User: A glutamine on this target, an AraC/XylS-type helix-turn-helix domain protein from Bacteroidota, touches two of the binder's helices at once. What surrounds it?

Target: MLRISTKQSAQNHIQNKVIEMARALLSTSNLSVAEIACQLGFERPQSLNRLFKKKTTISPLEYRDSFN

Starting binder: DDDDDDLLFWIKRQIRNLRRLKDEFKSAAKSLSGSSSSRSSLLQRIRAAILTVEELKRIARENLSPDVSRDLTRELDEIKKELEKIEDEVEKK

Backbone model:
Amino acid sequence: MLRISTKQSAQNHIQNKVIEMARALLSTSNLSVAEIACQLGFERPQSLNRLFKKKTTISPLEYRDSFN
Amino acid sequence: DDDDDDLLFWIKRQIRNLRRLKDEFKSAAKSLSGSSSSRSSLLQRIRAAILTVEELKRIARENLSPDVSRDLTRELDEIKKELEKIEDEVEKK
């Protein structure tokens, strides 16, 4: 049985790299979520927020707060 | 490979975004006029952009062919050098 969705796998891989970068910026800087979204090339902060929740189950702000 | 092409396109988009940010930082550094909070905020943004450069270099090196990775790394290092120059200029103010 052949798998046809290599495009979906590539998008998933890129999304994982984006979240890896977002986590690094959240933990090492005081940039707002909107500034991080801009830095990572999102047109809207909501797009980063949605992707971040999808991949990590929590919001970017909740992730940052977990370092307290 | 389709995965490599999508990743390459994404990295090139990130490079374009970094060049735009670099120009914004250069302009902000030139108009900086004594606010320590504005200076600190700008330095934080510059340092985050340098982190982004380093992450993109690692991603390219780990996932793309050596020739492609080398070309992207050269471009990213050029951007990093410019960002470090701006960072140094802002730190002196």
């Amino acid at each position: 049985m052949l798998r046809i969705s290599t495009k979906q796998s590539a998008q998933n891989h890129i999304q994982n790299k984006v979240i890896e970068m977002a986590r690094a910026l959240l933990s090492t800087s005081n940039l707002s979520v909107a500034e991080i979204a801009c830095q990572l090339g999102f047109e809207r902060p909501q797009s980063l927020n949605r992707l971040f929740k999808k991949k990590t189950t929590i919001s970017p702000l909740e992730y940052r707060d977990s370092f307290n | 490979d389709d995965d490599d092409d999508d990743l390459l396109f994404w990295i090139k988009r990130q490079i374009r975004n970094l060049r735009r940010l670099k120009d914004e930082f250069k302009s902000a550094a030139k108009s900086l006029s004594g606010s320590s909070s504005s200076r600190s905020s700008l330095l934080q943004r510059i340092r985050a952009a340098i982190l982004t450069v380093e992450e993109l270099k690692r991603i390219a090196r780990e996932n793309l062919s050596p020739d492609v990775s080398r070309d992207l790394t050269r471009e990213l290092d050029e951007i990093k050098k410019e960002l470090e120059k701006i960072e140094d200029e802002v730190e002196k103010k």

Model: That is the target's Q39, near a nonpolar stretch formed by I14, V18, M21, A24, L25 and L31. The charged K17, E20 and E35 lie alongside. The 93-residue minibinder meets this surface with helices 1 and 2. Every structure here is modelled, and every effect on binding comes from calculation rather than experiment.

User: What does W10F do in the binder's helix 1?

Model: Predicted binding is essentially unchanged, so the start remains the parent sequence, the best so far and the basis for the next mutant. Like tryptophan, phenylalanine covers the target's I14, V18 and M21, suggesting that either ring suits this patch. Elsewhere, the binder's D6 loses its salt bridge to K7, and N17 its hydrogen bond to C38.

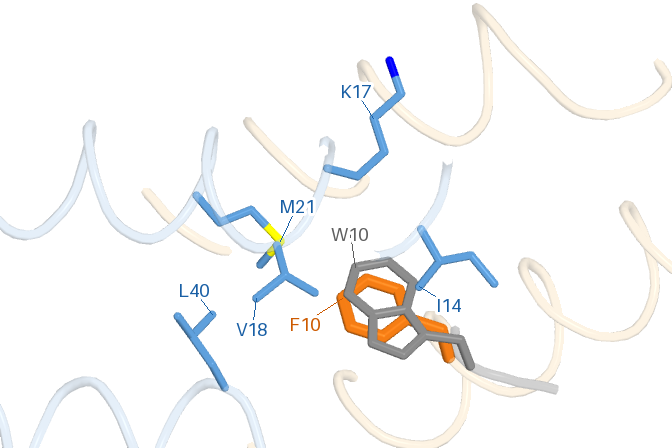
W10F near the target's I14, V18 and M21, with the old side chain gray, the new one orange and target residues blue. These views use one predicted model apiece and draw its polar contacts as dashes; a bond that most other predictions lack is treated as absent in the text.

User: And E55L, in helix 2?

Model: It brings a large predicted gain and becomes the parent sequence. Glutamate lies against the target's M21 with its charge close to the similarly negative E20. Leucine keeps the M21 contact, probably helping by removing repulsion and matching a greasy neighbor. The binder's L51 also settles against A24, and its R45 backbone bonds to Q39.

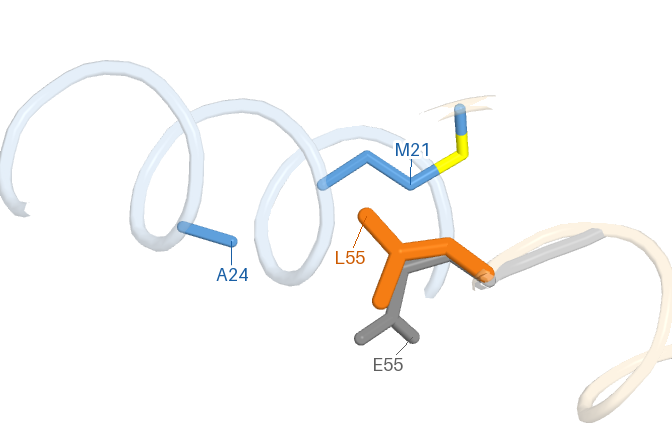
E55L with the target's M21 and A24.

User: How do D2E, D6E, R45P and L51F fare together?

Model: Computed binding stays about level, and none is kept. In helix 1, E2 grazes the target's T6 and E6 rests on A10. In helix 2, proline preserves the backbone hydrogen bond to Q39, while F51 reaches L25 as well as A24. The binder's N63 loses its bond to H13, so small effects may cancel.

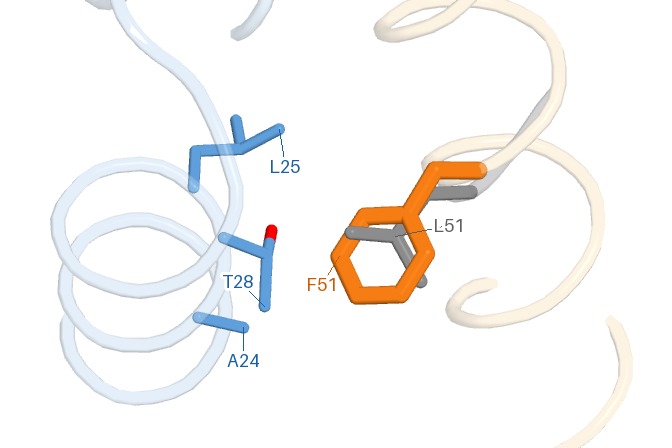
L51F with the target's A24, L25 and T28.

User: What about Q44Y, in helix 2?

Model: The predicted effect is strongly negative, so Q44 stays. Glutamine only brushes the target's loop at N30 and L31, whereas tyrosine presses on N30. The binder's hydrogen bond to Q39 moves from the R45 backbone to T52, suggesting that the ring nudges the helix out of place.

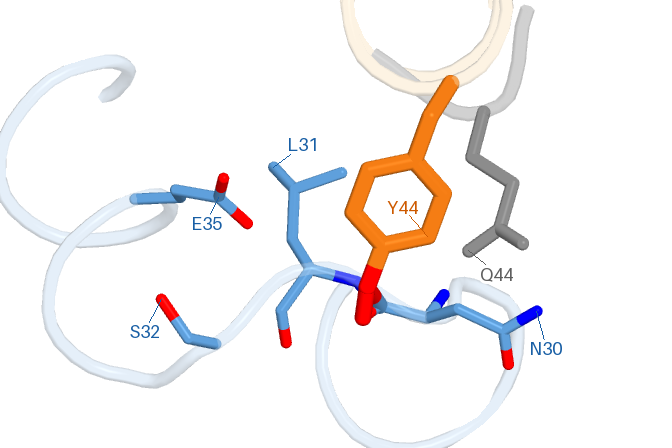
Q44Y beside the target's N30 and L31.

User: Suppose N17L, Q44D, T52M and I59V come together.

Model: Computed binding goes down, and the parent sequence stands. Leucine cannot make N17's hydrogen bonds to the target backbone at C38 and Q39. M52 fills space against M21, L25 and Q39, but V59 loses M21, and D44 stays peripheral. The binder's R45 bond to Q39 and R58 salt bridge to E20 also disappear. Lost polar contacts are a plausible cause, though no change is isolated.

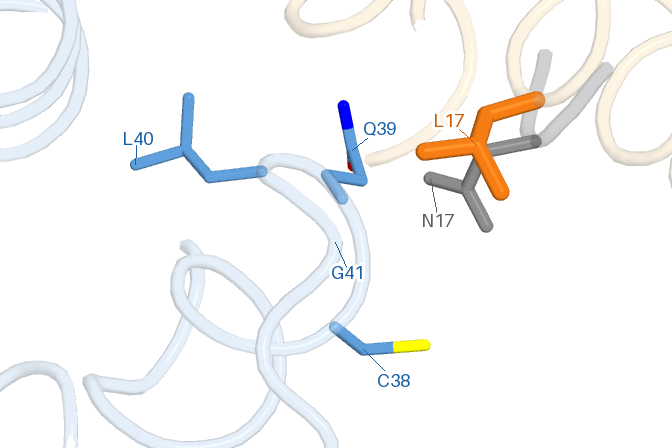
N17L with the target's C38, Q39, L40 and G41.

User: What happens with A48F, in helix 2?

Model: This mutant shows a large predicted loss and is dropped. Alanine sits directly against the target's L31, and with phenylalanine no reliable binding arrangement emerges. There is probably too little room for a ring.

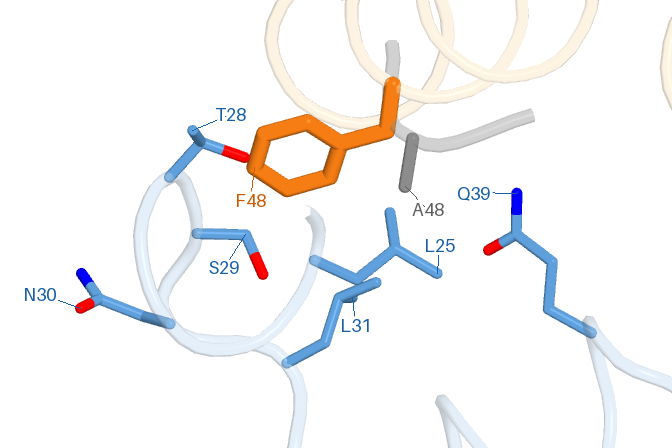
A48F among the target's L25, L31 and Q39.

User: And A48G?

Model: Predicted binding is improved, making this the parent sequence. Glycine has only slight contact with the target's L25, L31 and Q39. However, the binder's R45 gains a salt bridge to E35 and the A49 backbone bonds to Q39, while L51 leaves A24. Glycine usually destabilizes helices, but here removing a methyl group may permit a closer approach.

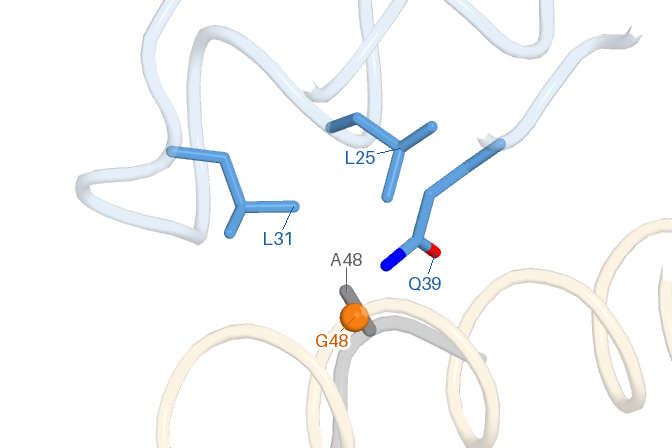
A48G with the target's L25, L31 and Q39.

User: What does Q14Y do in helix 1?

Model: Computed binding falls sharply, so Q14 remains. Glutamine skims the target's Q39, L40 and G41, while tyrosine lies against L40 and hydrogen-bonds to its backbone. The binder's N63 loses its bond to H13, but the contacts do not explain so large a drop.

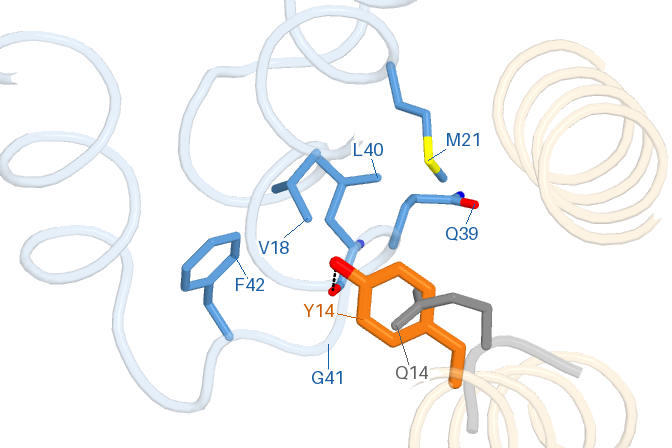
Q14Y near the target's Q39, L40 and G41.

User: How about A49R, in helix 2?

Model: The result is a large predicted loss, and the parent sequence holds. Alanine's backbone bonds to the target's Q39, whereas the arginine mutant cannot be placed with confidence. A long, charged side chain may be hard to accommodate so near that glutamine.

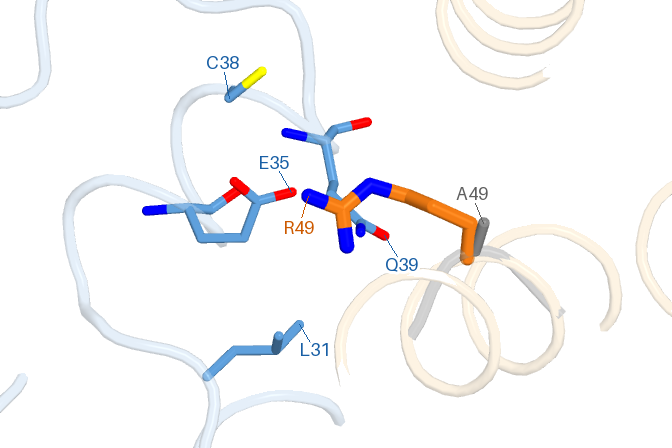
A49R, overlaid on the parent sequence's pose, with the target's L31, E35, C38 and Q39.

User: Next are D3M, R45K, A49L and N63D together.

Model: The predicted effect is positive, and all four enter the parent sequence. In helix 1, M3 lies across the target's S9, A10 and H13, where aspartate had little contact. L49 keeps the backbone bond to Q39 and adds side-chain packing, so this position can take more than alanine. K45 still touches E35, without the salt bridge. D63 retains the H13 hydrogen bond and pairs with the positive K17, as does the binder's E62. The credit belongs to the group.

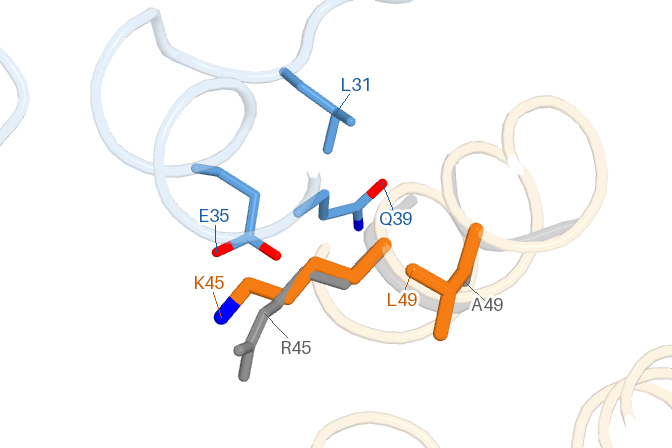
R45K and A49L with the target's L31, E35 and Q39.

User: What follows from L7I, in helix 1?

Model: Predicted binding hardly moves, and L7 is retained. Leucine grazes the target's I14, while isoleucine leans on H13. The binder's D63 also packs against H13 but loses its K17 salt bridge, and M3 leaves H13. It looks like an even trade.

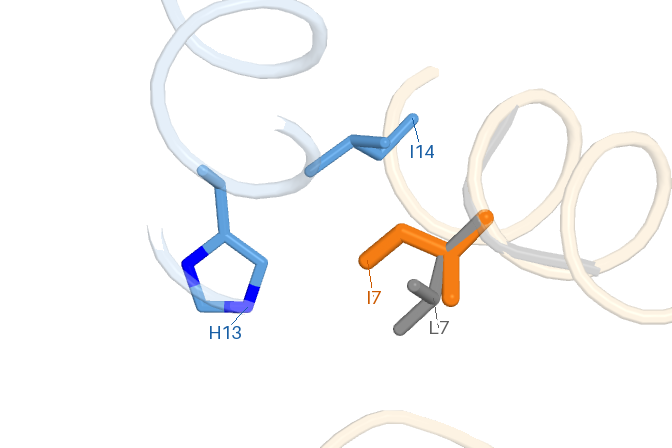
L7I with the target's H13 and I14.

User: And L21Y, in the same helix?

Model: Predicted binding is reduced, so leucine stays. Both side chains rest on the target's C38 and Q39, and tyrosine adds a hydrogen bond to the C38 backbone. Meanwhile, the binder's N17 loses its bond to C38 and L49 its bond to Q39. The ring may disrupt more than it adds.

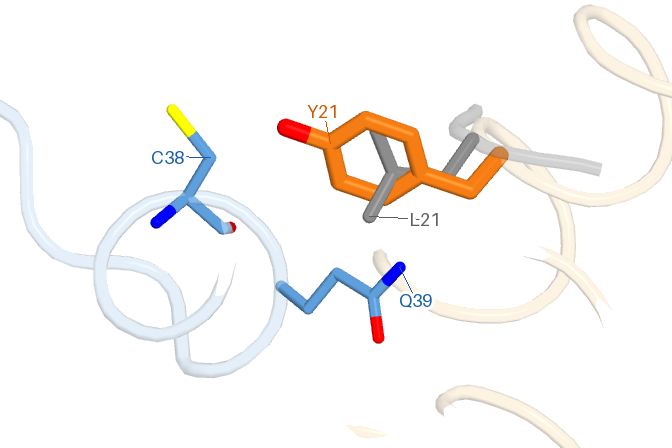
L21Y with the target's C38 and Q39.

User: What about M3L, L21M, F25L and L51M?

Model: Together they give a predicted loss and are set aside. L3 keeps the target's A10 but no longer reaches S9 or H13, and the binder's L25 loses phenylalanine's light touch on E35 and Q39. The methionines at 21 and 51 keep their predecessors' contacts. The binder's E62 also approaches E20, so thinner packing and repulsion could both contribute.

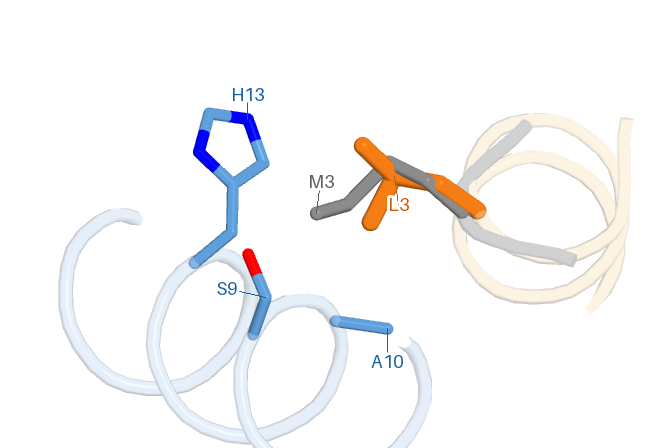
M3L with the target's S9, A10 and H13.

User: How does D2E with Q44A compare?

Model: The predicted effect is neutral, leaving the parent sequence as it is. Position 2 swaps a faint contact with the target's T6 for one with R3. Alanine, like glutamine, just brushes N30 and L31. Neither side chain appears to carry much of the interface.

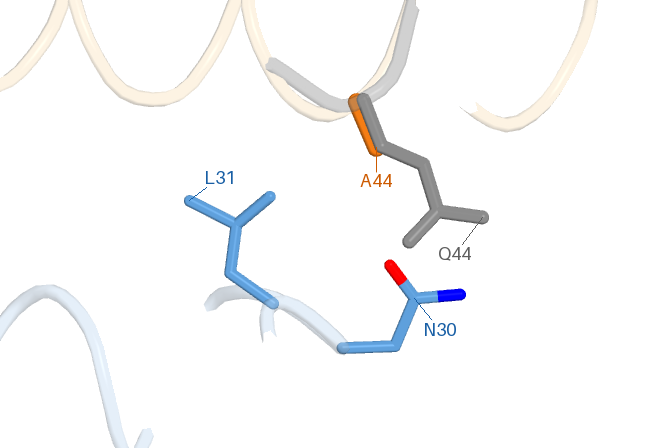
Q44A with the target's N30 and L31.

User: And M3T with T52W?

Model: Computed binding goes down steeply, and neither is adopted. In the parent sequence, M3 covers the target's S9, A10 and H13, and T52 lightly meets M21, L25 and Q39. The mutant has no dependable modelled placement. Tryptophan may overfill its space, or threonine may sacrifice useful packing.

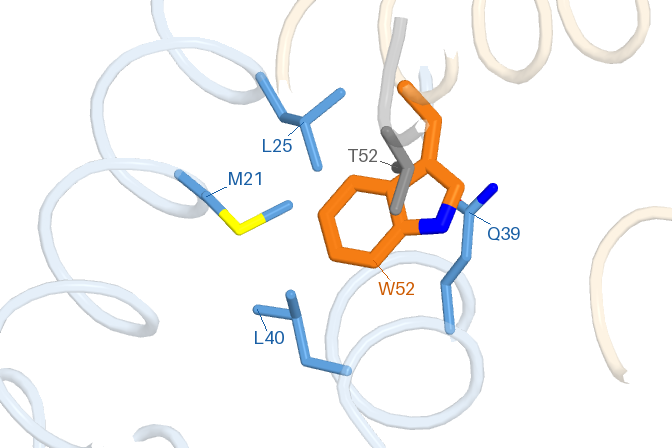
T52W among the target's M21, L25, Q39 and L40.

User: What do Q44A and T52V do as a pair?

Model: They yield a predicted gain and join the parent sequence. Valine resembles threonine in size but replaces the hydroxyl with a methyl, and it packs against the target's nonpolar L25. A44 remains marginal at N30 and L31. Since Q44A made little difference alongside D2E, valine is the likelier contributor, though it is not tested alone.

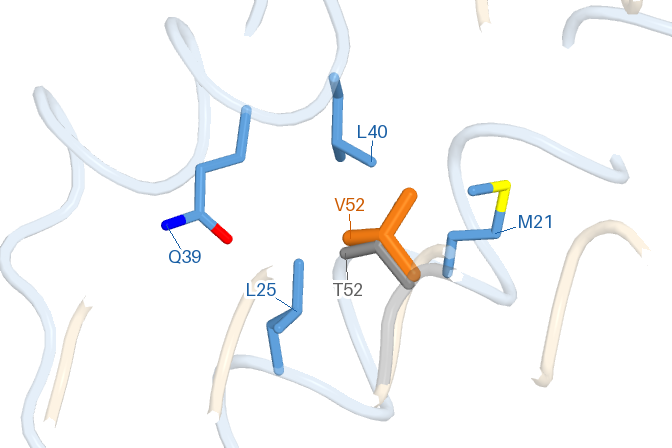
T52V among the target's M21, L25, Q39 and L40.

User: What about L51W with D63L?

Model: The predicted effect is severely negative, so both are discarded. L51 normally lies on the target's A24 and L25, while D63 bonds to H13 and K17. With no trustworthy arrangement for the mutant, the cause is uncertain: tryptophan may crowd the surface, and leucine cannot make aspartate's polar bonds.

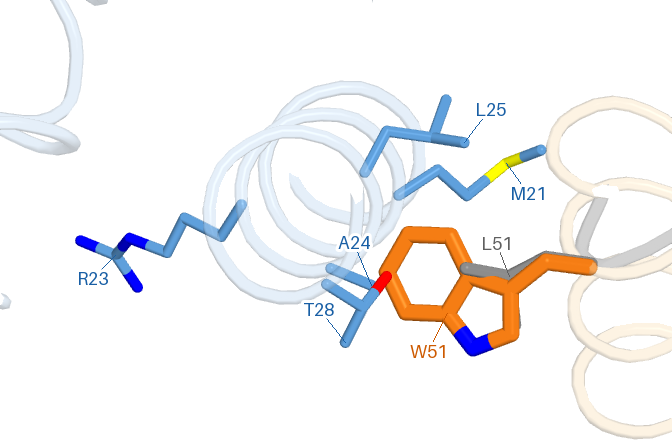
L51W, overlaid on the parent sequence's pose, with the target's M21, A24 and L25.

User: And K45R, in helix 2?

Model: Predicted binding is about the same, and K45 stays. Arginine restores the salt bridge to the target's E35, keeping the packing there and the backbone bond to Q39. That bridge seems to add little.

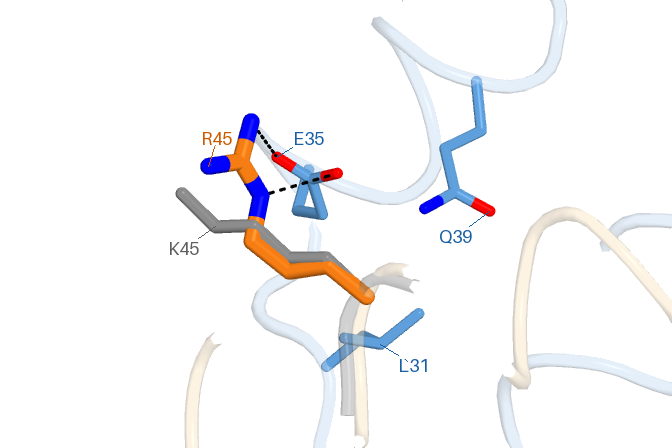
K45R with the target's L31, E35 and Q39.

User: Which design is best overall?

Model: The one carrying D3M, Q44A, R45K, A48G, A49L, T52V, E55L and N63D. Its predicted binding is far better than the start's, and its interface is modelled with confidence.

Final binder: DDMDDDLLFWIKRQIRNLRRLKDEFKSAAKSLSGSSSSRSSLLAKIRGLILVVELLKRIAREDLSPDVSRDLTRELDEIKKELEKIEDEVEKK

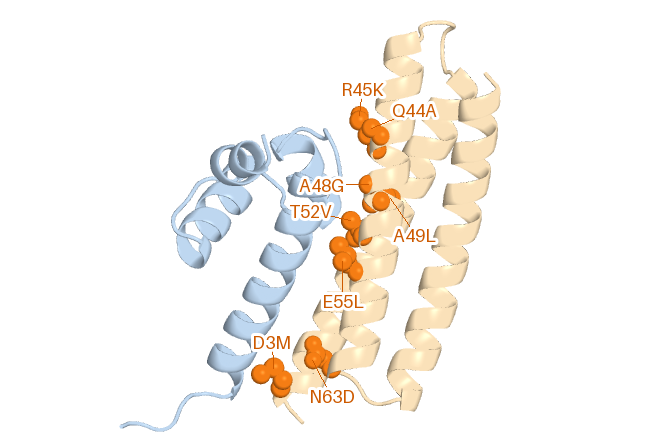
The final complex, with the target pale blue, the binder pale orange and side chains that differ from the start as orange spheres.

User: What does this target want from a binder?

Model: The predictions favor moderately sized nonpolar side chains at binder positions 51, 52, 55, 56 and 59, covering the target's M21, A24 and L25. Leucine in place of glutamate at 55 has the clearest support. An aromatic ring at 10 covers I14, V18 and M21, and methionine at 3 reaches S9, A10 and H13.

Around the target's Q39, they favor glycine at binder position 48, leucine at 21 and 49, and preserved hydrogen bonds from N17 and the backbone at 45 and 49. Lysine or arginine at 45 suits E35, while acidic residues at 62 and 63 complement K17.

They disfavor negative charge near the target's E20, arginine at binder position 49, and the rings tried at 14, 21, 44 and 48. Tryptophan at 51 or 52 is also suspect, though each appears only alongside another change.